Binder design review for a WD40 repeat protein

The target was a WD40 repeat domain-containing protein from an unclassified Amycolatopsis.

Target sequence, possibly one domain of the protein: MRRWFREAAPPQISFATKSGEFRDIRTLTGHALPVTSLAFGPDGRSLASGSDDRTITVWTLADGTMKSTLRGHTDMVLALAYSPDGATLASGSQDGTLRLWDVATGLQIGRPLESGAGYVWSLAPSADGASLVAANGSTVVEWPLSRGAWLDRAGRPVAS

Starting minibinder sequence: MYLVAALSKDAEEFVKENGWKIAKAEKLKNGEKIITFFLPDEESLEKFKKWGENSALYAYVKL

Every structure and every verdict on binding here was computed, and none was measured.

The first variant combined A6R, E53W, A56G and L63F. In the binder's second helix, Glu53 lay against target Arg23 and hydrogen-bonded to it through its backbone, while binder Ala6, Ala56 and Leu63 only grazed target Phe40, Arg23 and Val35, respectively. The modelled interface deteriorated. Trp53 kept the old contacts, and the binder backbone gained hydrogen bonds to target Arg23 at positions 55 and 56. However, the new Arg6 sat near that same arginine, and charge repulsion may have outweighed the gains.

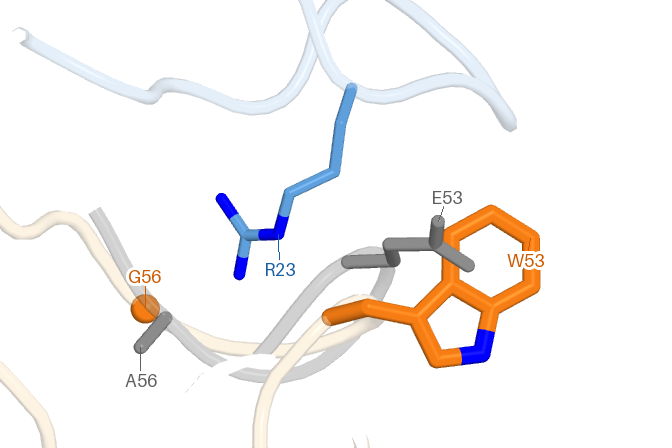
Changes E53W and A56G beside target Arg23, with old side chains in gray, new ones in orange and target residues in blue. Throughout, dashed lines are the polar contacts of just the one model drawn; the text counts only contacts that most of the models share.

A6R was then tried with E53D and L57V. Leu57, on the binder's fourth strand, had rested against target Phe15, Thr17, Phe40 and Gly44. This variant was inferior to the starting design by the score. Val57 reached only the two phenylalanines, and Asp53 lost the hydrogen bond and most of the contact with target Arg23. Shortening both side chains without adding interactions probably hurt, though Arg6 may have contributed.

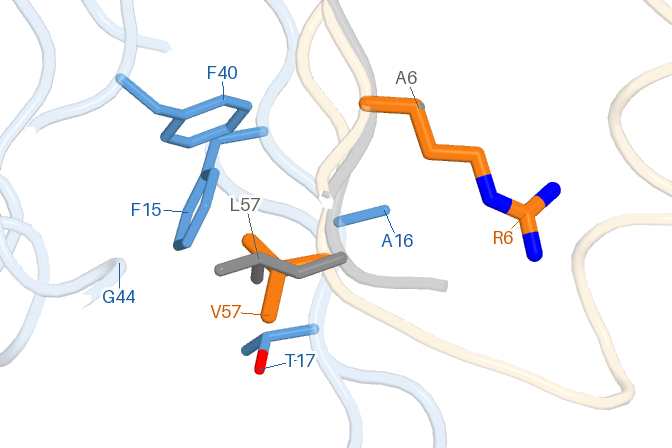
Changes L57V and A6R, with target Phe15, Thr17, Phe40 and Gly44.

A59F altered a fourth-strand alanine that nestled among target Phe15, Phe40 and Leu47. The modelled interface deteriorated sharply, and the binder could no longer be placed reliably. Although the surroundings were hydrophobic, there was probably no room for a ring while this strand stayed paired with the target's.

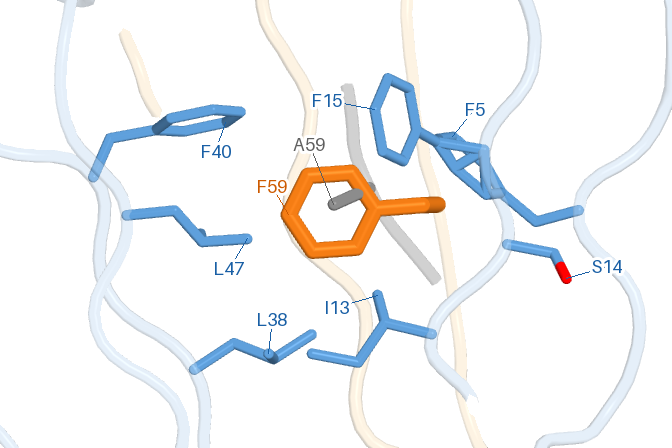
Change A59F among target Ile13, Phe15, Leu38, Phe40 and Leu47.

G52N and Y60R came together. The backbone of binder Gly52 had hydrogen-bonded to target Arg23, and binder Tyr60 had lain against target Ser14, pairing with it backbone to backbone. By the score the variant was far inferior. No dependable model of the complex emerged, so contacts could not show whether enlarging the glycine or removing the aromatic ring did the damage.

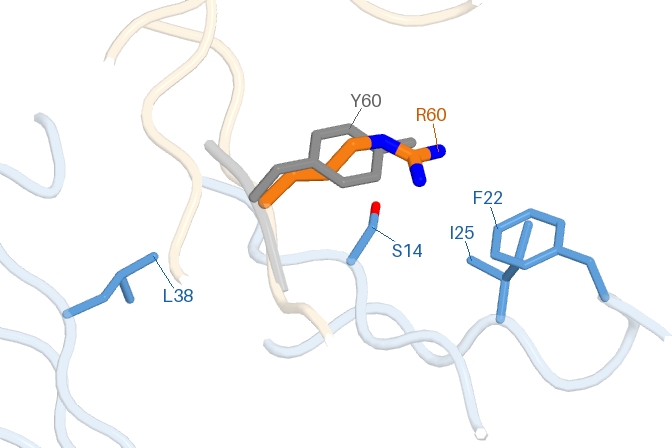
Change Y60R, with target Ser14, Phe22, Ile25 and Leu38.

E53F and V61T replaced the binder glutamate beside target Arg23 and a fourth-strand valine that touched target Val35. The modelled interface improved, and this variant displaced the starting design as the incumbent, the base for further changes. Phe53 preserved both interactions with the arginine. Thr61 still met target Val35, and added contact with target Ile13 and a hydrogen bond to the backbone of target Gln12. Threonine offers a hydroxyl on a valine-like shape, a plausible source of the gain, although neither change was tested alone.

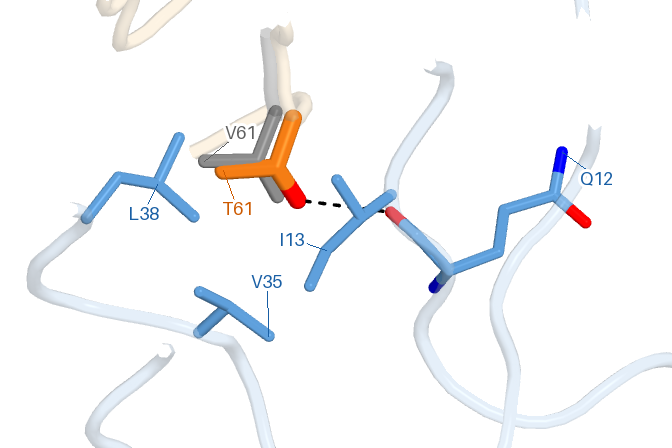
Change V61T beside target Gln12, Ile13 and Val35.

The next variant carried A23K, E26Q and N54D. Binder Ala23 and Asn54 had made no lasting contact, while Glu26, on the second strand, leaned on target Pro125. The result was superior by the score, and all three changes were kept. Binder Lys23 hydrogen-bonded to the backbone of target Leu78 and, through its own backbone, to target Ser122. Gln26 stayed against the proline and bonded to the backbone of target Tyr82, while Asp54 merely brushed target Ser19. The new bonds likely anchored the second strand better.

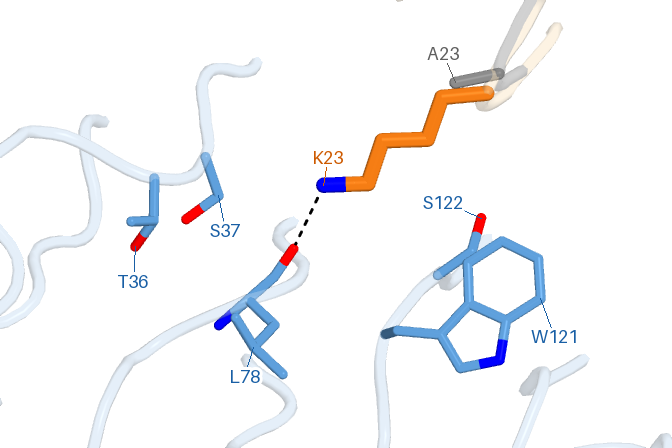
Change A23K, with target Thr36, Leu78, Trp121 and Ser122.

A5L, Q26W and S55D followed. Ala5, on the binder's first strand, had sat against target Leu38 and Phe40, Gln26 had held its bond to target Tyr82, and Ser55 had no regular partner. The modelled interface deteriorated greatly. Leu5 added contact with target Ala39, but Trp26 lost the hydrogen bond, and binder Lys24, Leu28 and Ile34 came away from target Ala124, Pro42 and Phe40, respectively. The extra bulk may have propped the binder's sheet off the surface.

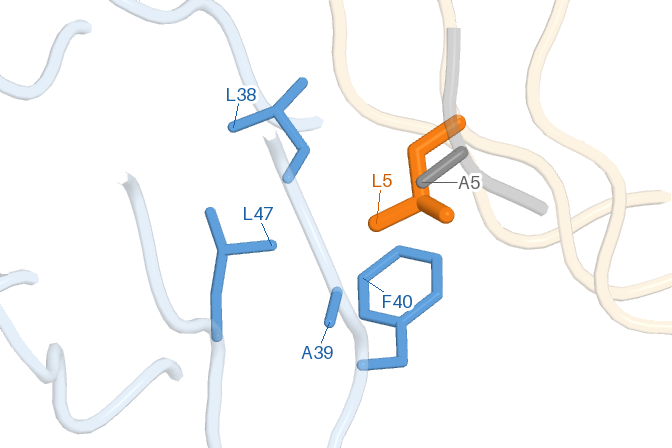
Change A5L beside target Leu38, Ala39, Phe40 and Leu47.

Y58F removed the hydroxyl from a fourth-strand tyrosine that covered target Ala16 and paired with its backbone. This single change proved superior by the score and entered the incumbent. Phe58 retained both interactions, and binder Phe53 now also reached target Ala16 and Ile25. Without the polar group, the two rings could perhaps settle more closely on this hydrophobic patch.

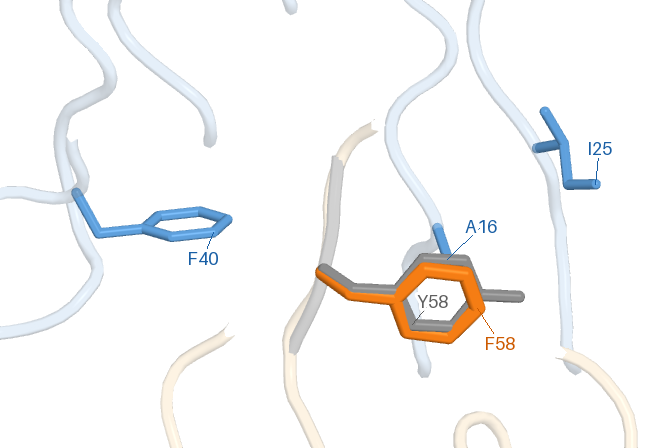
Change Y58F, with target Ala16, Ile25 and Phe40.

Another variant brought K24Y, L28F, T36Y and D54N. Binder Lys24 had bonded to the backbone of target Leu80 and lain along target Leu123 and Ala124. Binder Leu28 had touched target Pro42, binder Thr36 had skimmed target Leu38, and binder Asp54 by now formed a salt bridge with target Arg23. The variant was far inferior by the score. The binder docked differently, with Phe28 against target His31, Val35, Ser49 and Trp59, and Tyr36 against target Phe40, Leu47 and Leu61, while Tyr24 and Asn54 were disengaged. Adding aromatics while removing polar anchors may have encouraged the shift.

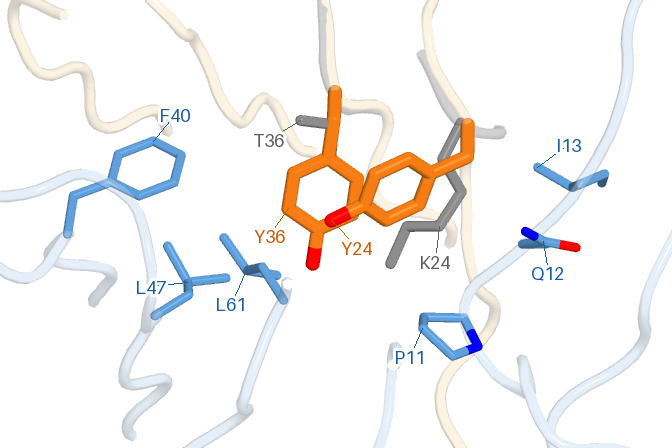
Changes K24Y and T36Y, with the old binder laid onto the new pose, and target Ile13, Phe40, Leu47 and Leu61.

A59L returned to the binder alanine facing target Phe15, Phe40 and Leu47. The modelled interface deteriorated severely. Leu59 kept those neighbours and added target Ile13, and binder Leu57 traded target Gly44 for Thr17, but binder Ala5 lost target Leu38. Together with A59F, this suggested a space too tight for a large side chain, however well its chemistry matched.

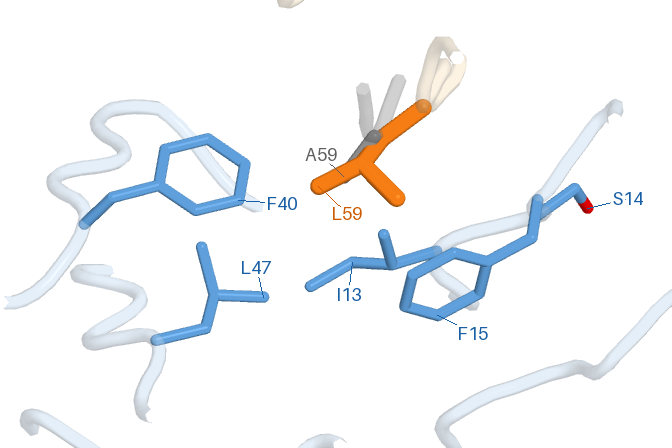
Change A59L among target Ile13, Phe15, Phe40 and Leu47.

K24I, L57A and F58L were applied together. In the incumbent, Lys24 bonded to target Leu80, Leu57 contacted target Phe15, Phe40 and Gly44, and Phe58 covered target Ala16. The score rated the variant inferior. Ile24 made only glancing contact, Ala57 kept just target Phe40, and Leu58 retained only its backbone pairing. Binder Phe53 also left target Ala16 and Ile25, and binder Asp54 lost its salt bridge. The cost probably reflected several losses with nothing to offset them.

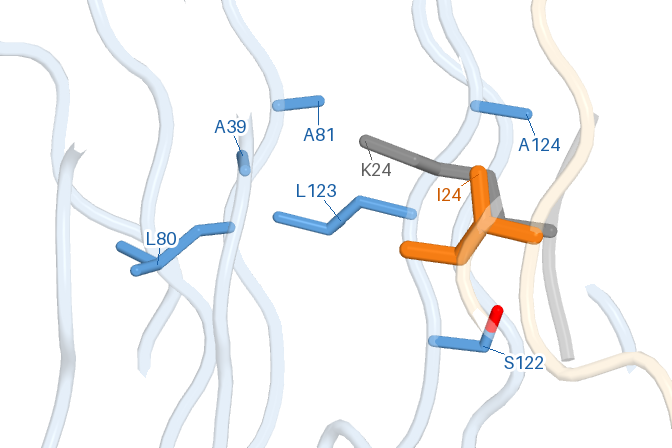
Change K24I near target Leu80, Ser122, Leu123 and Ala124.

A5N and S55N replaced the binder alanine against target Leu38 and Phe40 and a helix serine with no stable contact. The modelled interface was essentially level with the incumbent's, and neither change was kept. Asn5 hydrogen-bonded to the backbones of both target residues, while Asn55 remained idle. Gains elsewhere, including a bond from binder Gln26 to target Tyr82, may have been cancelled by losses, since binder Leu7 left target Phe40 and binder Lys23 lost its bond to target Ser122.

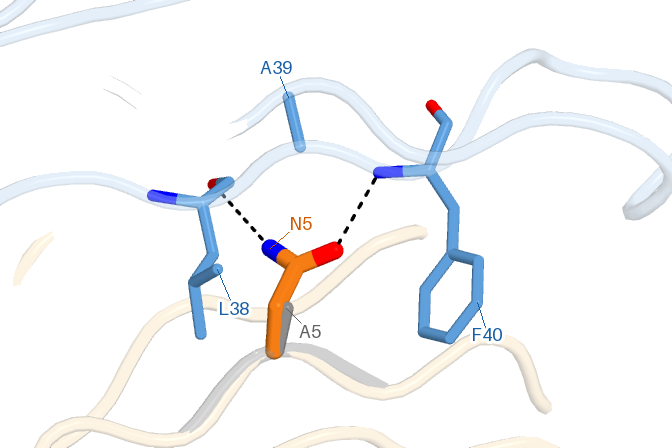
Change A5N beside target Leu38, Ala39 and Phe40.

K23A, A59L and T61W were tried next. Binder Lys23 had hydrogen-bonded to target Thr36, Leu78 and Ser122, Ala59 had faced the hydrophobic cluster around target Phe15, and Thr61 had bonded to target Gln12. The variant was greatly inferior by the score and gave no trustworthy binding arrangement. A59L had been very costly alone, so the effect of the other two changes could not be separated.

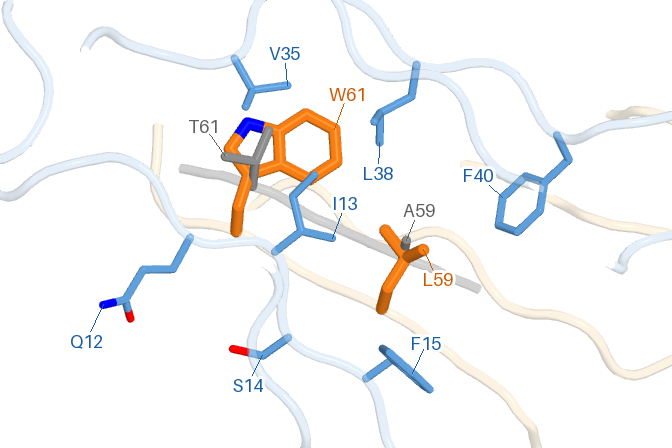
Changes A59L and T61W, with target Gln12, Ile13, Phe15, Val35 and Phe40.

F53L exchanged the binder ring that rested on target Ala16, Arg23 and Ile25. By the score the variant was comparable to the incumbent, which kept Phe53. Leu53 touched that patch only lightly, but binder Glu32 gained a salt bridge with target Lys18, and binder Leu57 reached target Thr17. These may have compensated for the looser fit.

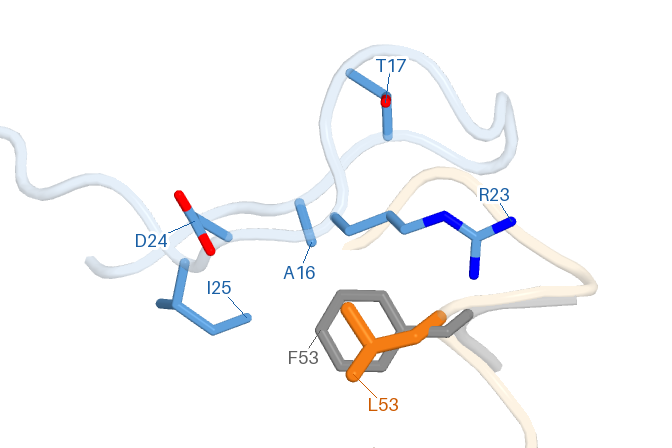
Change F53L, with target Ala16, Thr17, Arg23 and Ile25.

A5N reappeared alongside K24S, K29P and L57S. Binder Ala5 had touched target Leu38 and Phe40, Lys24 had bonded to target Leu80, Leu57 had lain on target Phe15, Phe40 and Gly44, and the loop residue Lys29 had no settled partner. The modelled interface improved, and all four changes were carried forward. Asn5 again bonded to the backbones of target Leu38 and Phe40. Ser57 touched target Thr17 and Phe40 and bonded to the backbone of target Lys18, which valine and alanine side chains could not do. Pro29 met target Pro84, and binder Lys23 gained a bond to target Trp121, although Ser24 hardly reached the surface. The added bonds and proline contact may have outweighed the lost packing, but no single change could be credited.

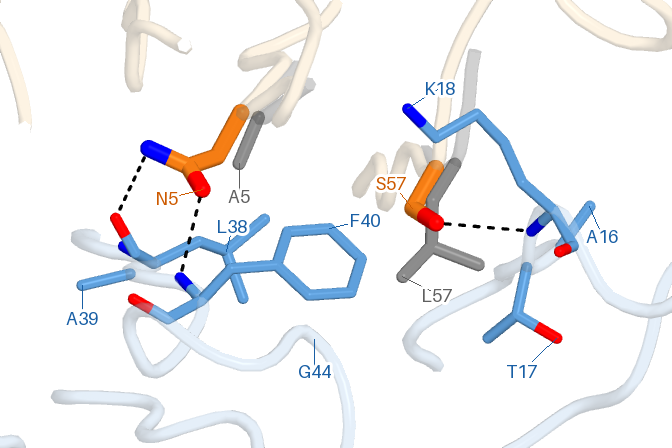
Changes L57S and A5N, with target Thr17, Lys18, Leu38 and Phe40.

A further variant combined F53V, A56L and A59R. Binder Phe53 had covered target Ala16, Arg23 and Ile25, the loop residue Ala56 had grazed target Ala16 through Lys18, and Ala59 still faced target Phe15, Phe40 and Leu47. The modelled interface deteriorated drastically, leaving no credible placement of the binder. Forcing a long, charged arginine into a tight hydrophobic site was the likeliest cause, though it was not isolated.

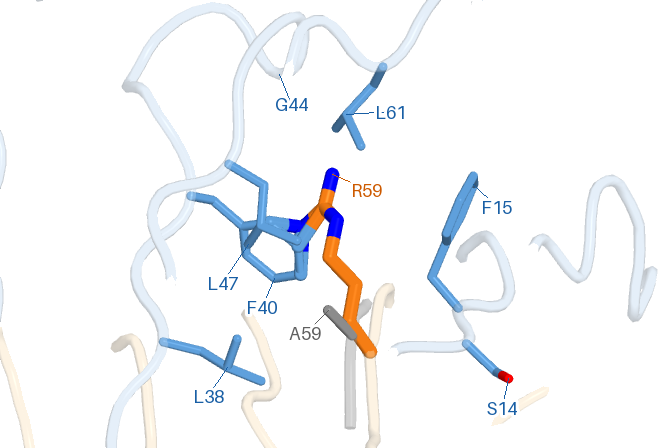
Change A59R among target Phe15, Leu38, Phe40 and Leu47.

The best design overall carried A5N, A23K, K24S, E26Q, K29P, E53F, N54D, L57S, Y58F and V61T. It was far superior to the start by the score, and its interface was predicted with confidence.

Final sequence: MYLVNALSKDAEEFVKENGWKIKSAQKLPNGEKIITFFLPDEESLEKFKKWGFDSASFAYTKL

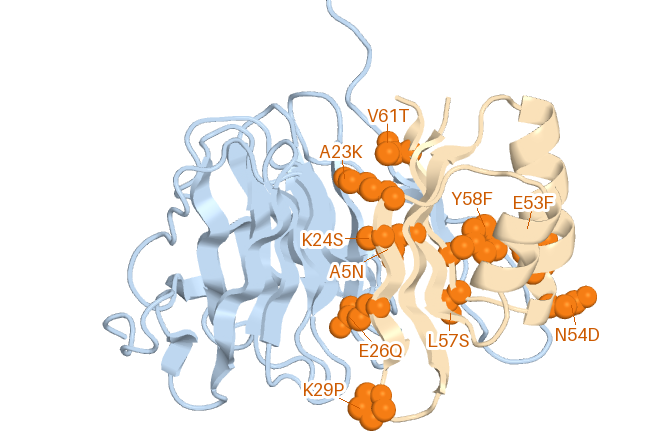
The whole final complex, with the target in pale blue, the binder in pale orange and side chains that differ from the start as orange spheres.

The predictions favored a binder whose fourth strand paired with target Ser14 and Ala16 through positions 60 and 58, with tyrosine retained at 60 and phenylalanine preferred to tyrosine at 58. Between them, the clearest requirement was a small residue, Ala59, facing target Phe15, Phe40 and Leu47. Around this core, the favored combinations supplied polar side chains that reached the target's backbone: binder Asn5 to Leu38 and Phe40, Lys23 to Leu78 and Trp121, Gln26 to Tyr82, Ser57 to Lys18, and Thr61 to Gln12. Nonpolar binder residues Leu3, Leu7, Leu28 and Pro29 covered target Leu38, Phe40, Pro42 and Pro84, respectively. Beside target Arg23, phenylalanine and leucine served about equally at binder position 53, and Asp54 provided an opposite charge.

Above all, the predictions disfavored bulk at binder position 59. On the weaker evidence of combined changes, they also argued against arginine at 6, large hydrophobic replacements at 5, 24, 26, 28 and 36, the pairing of G52N with Y60R, and trimming position 57 without supplying a hydrogen bond in return.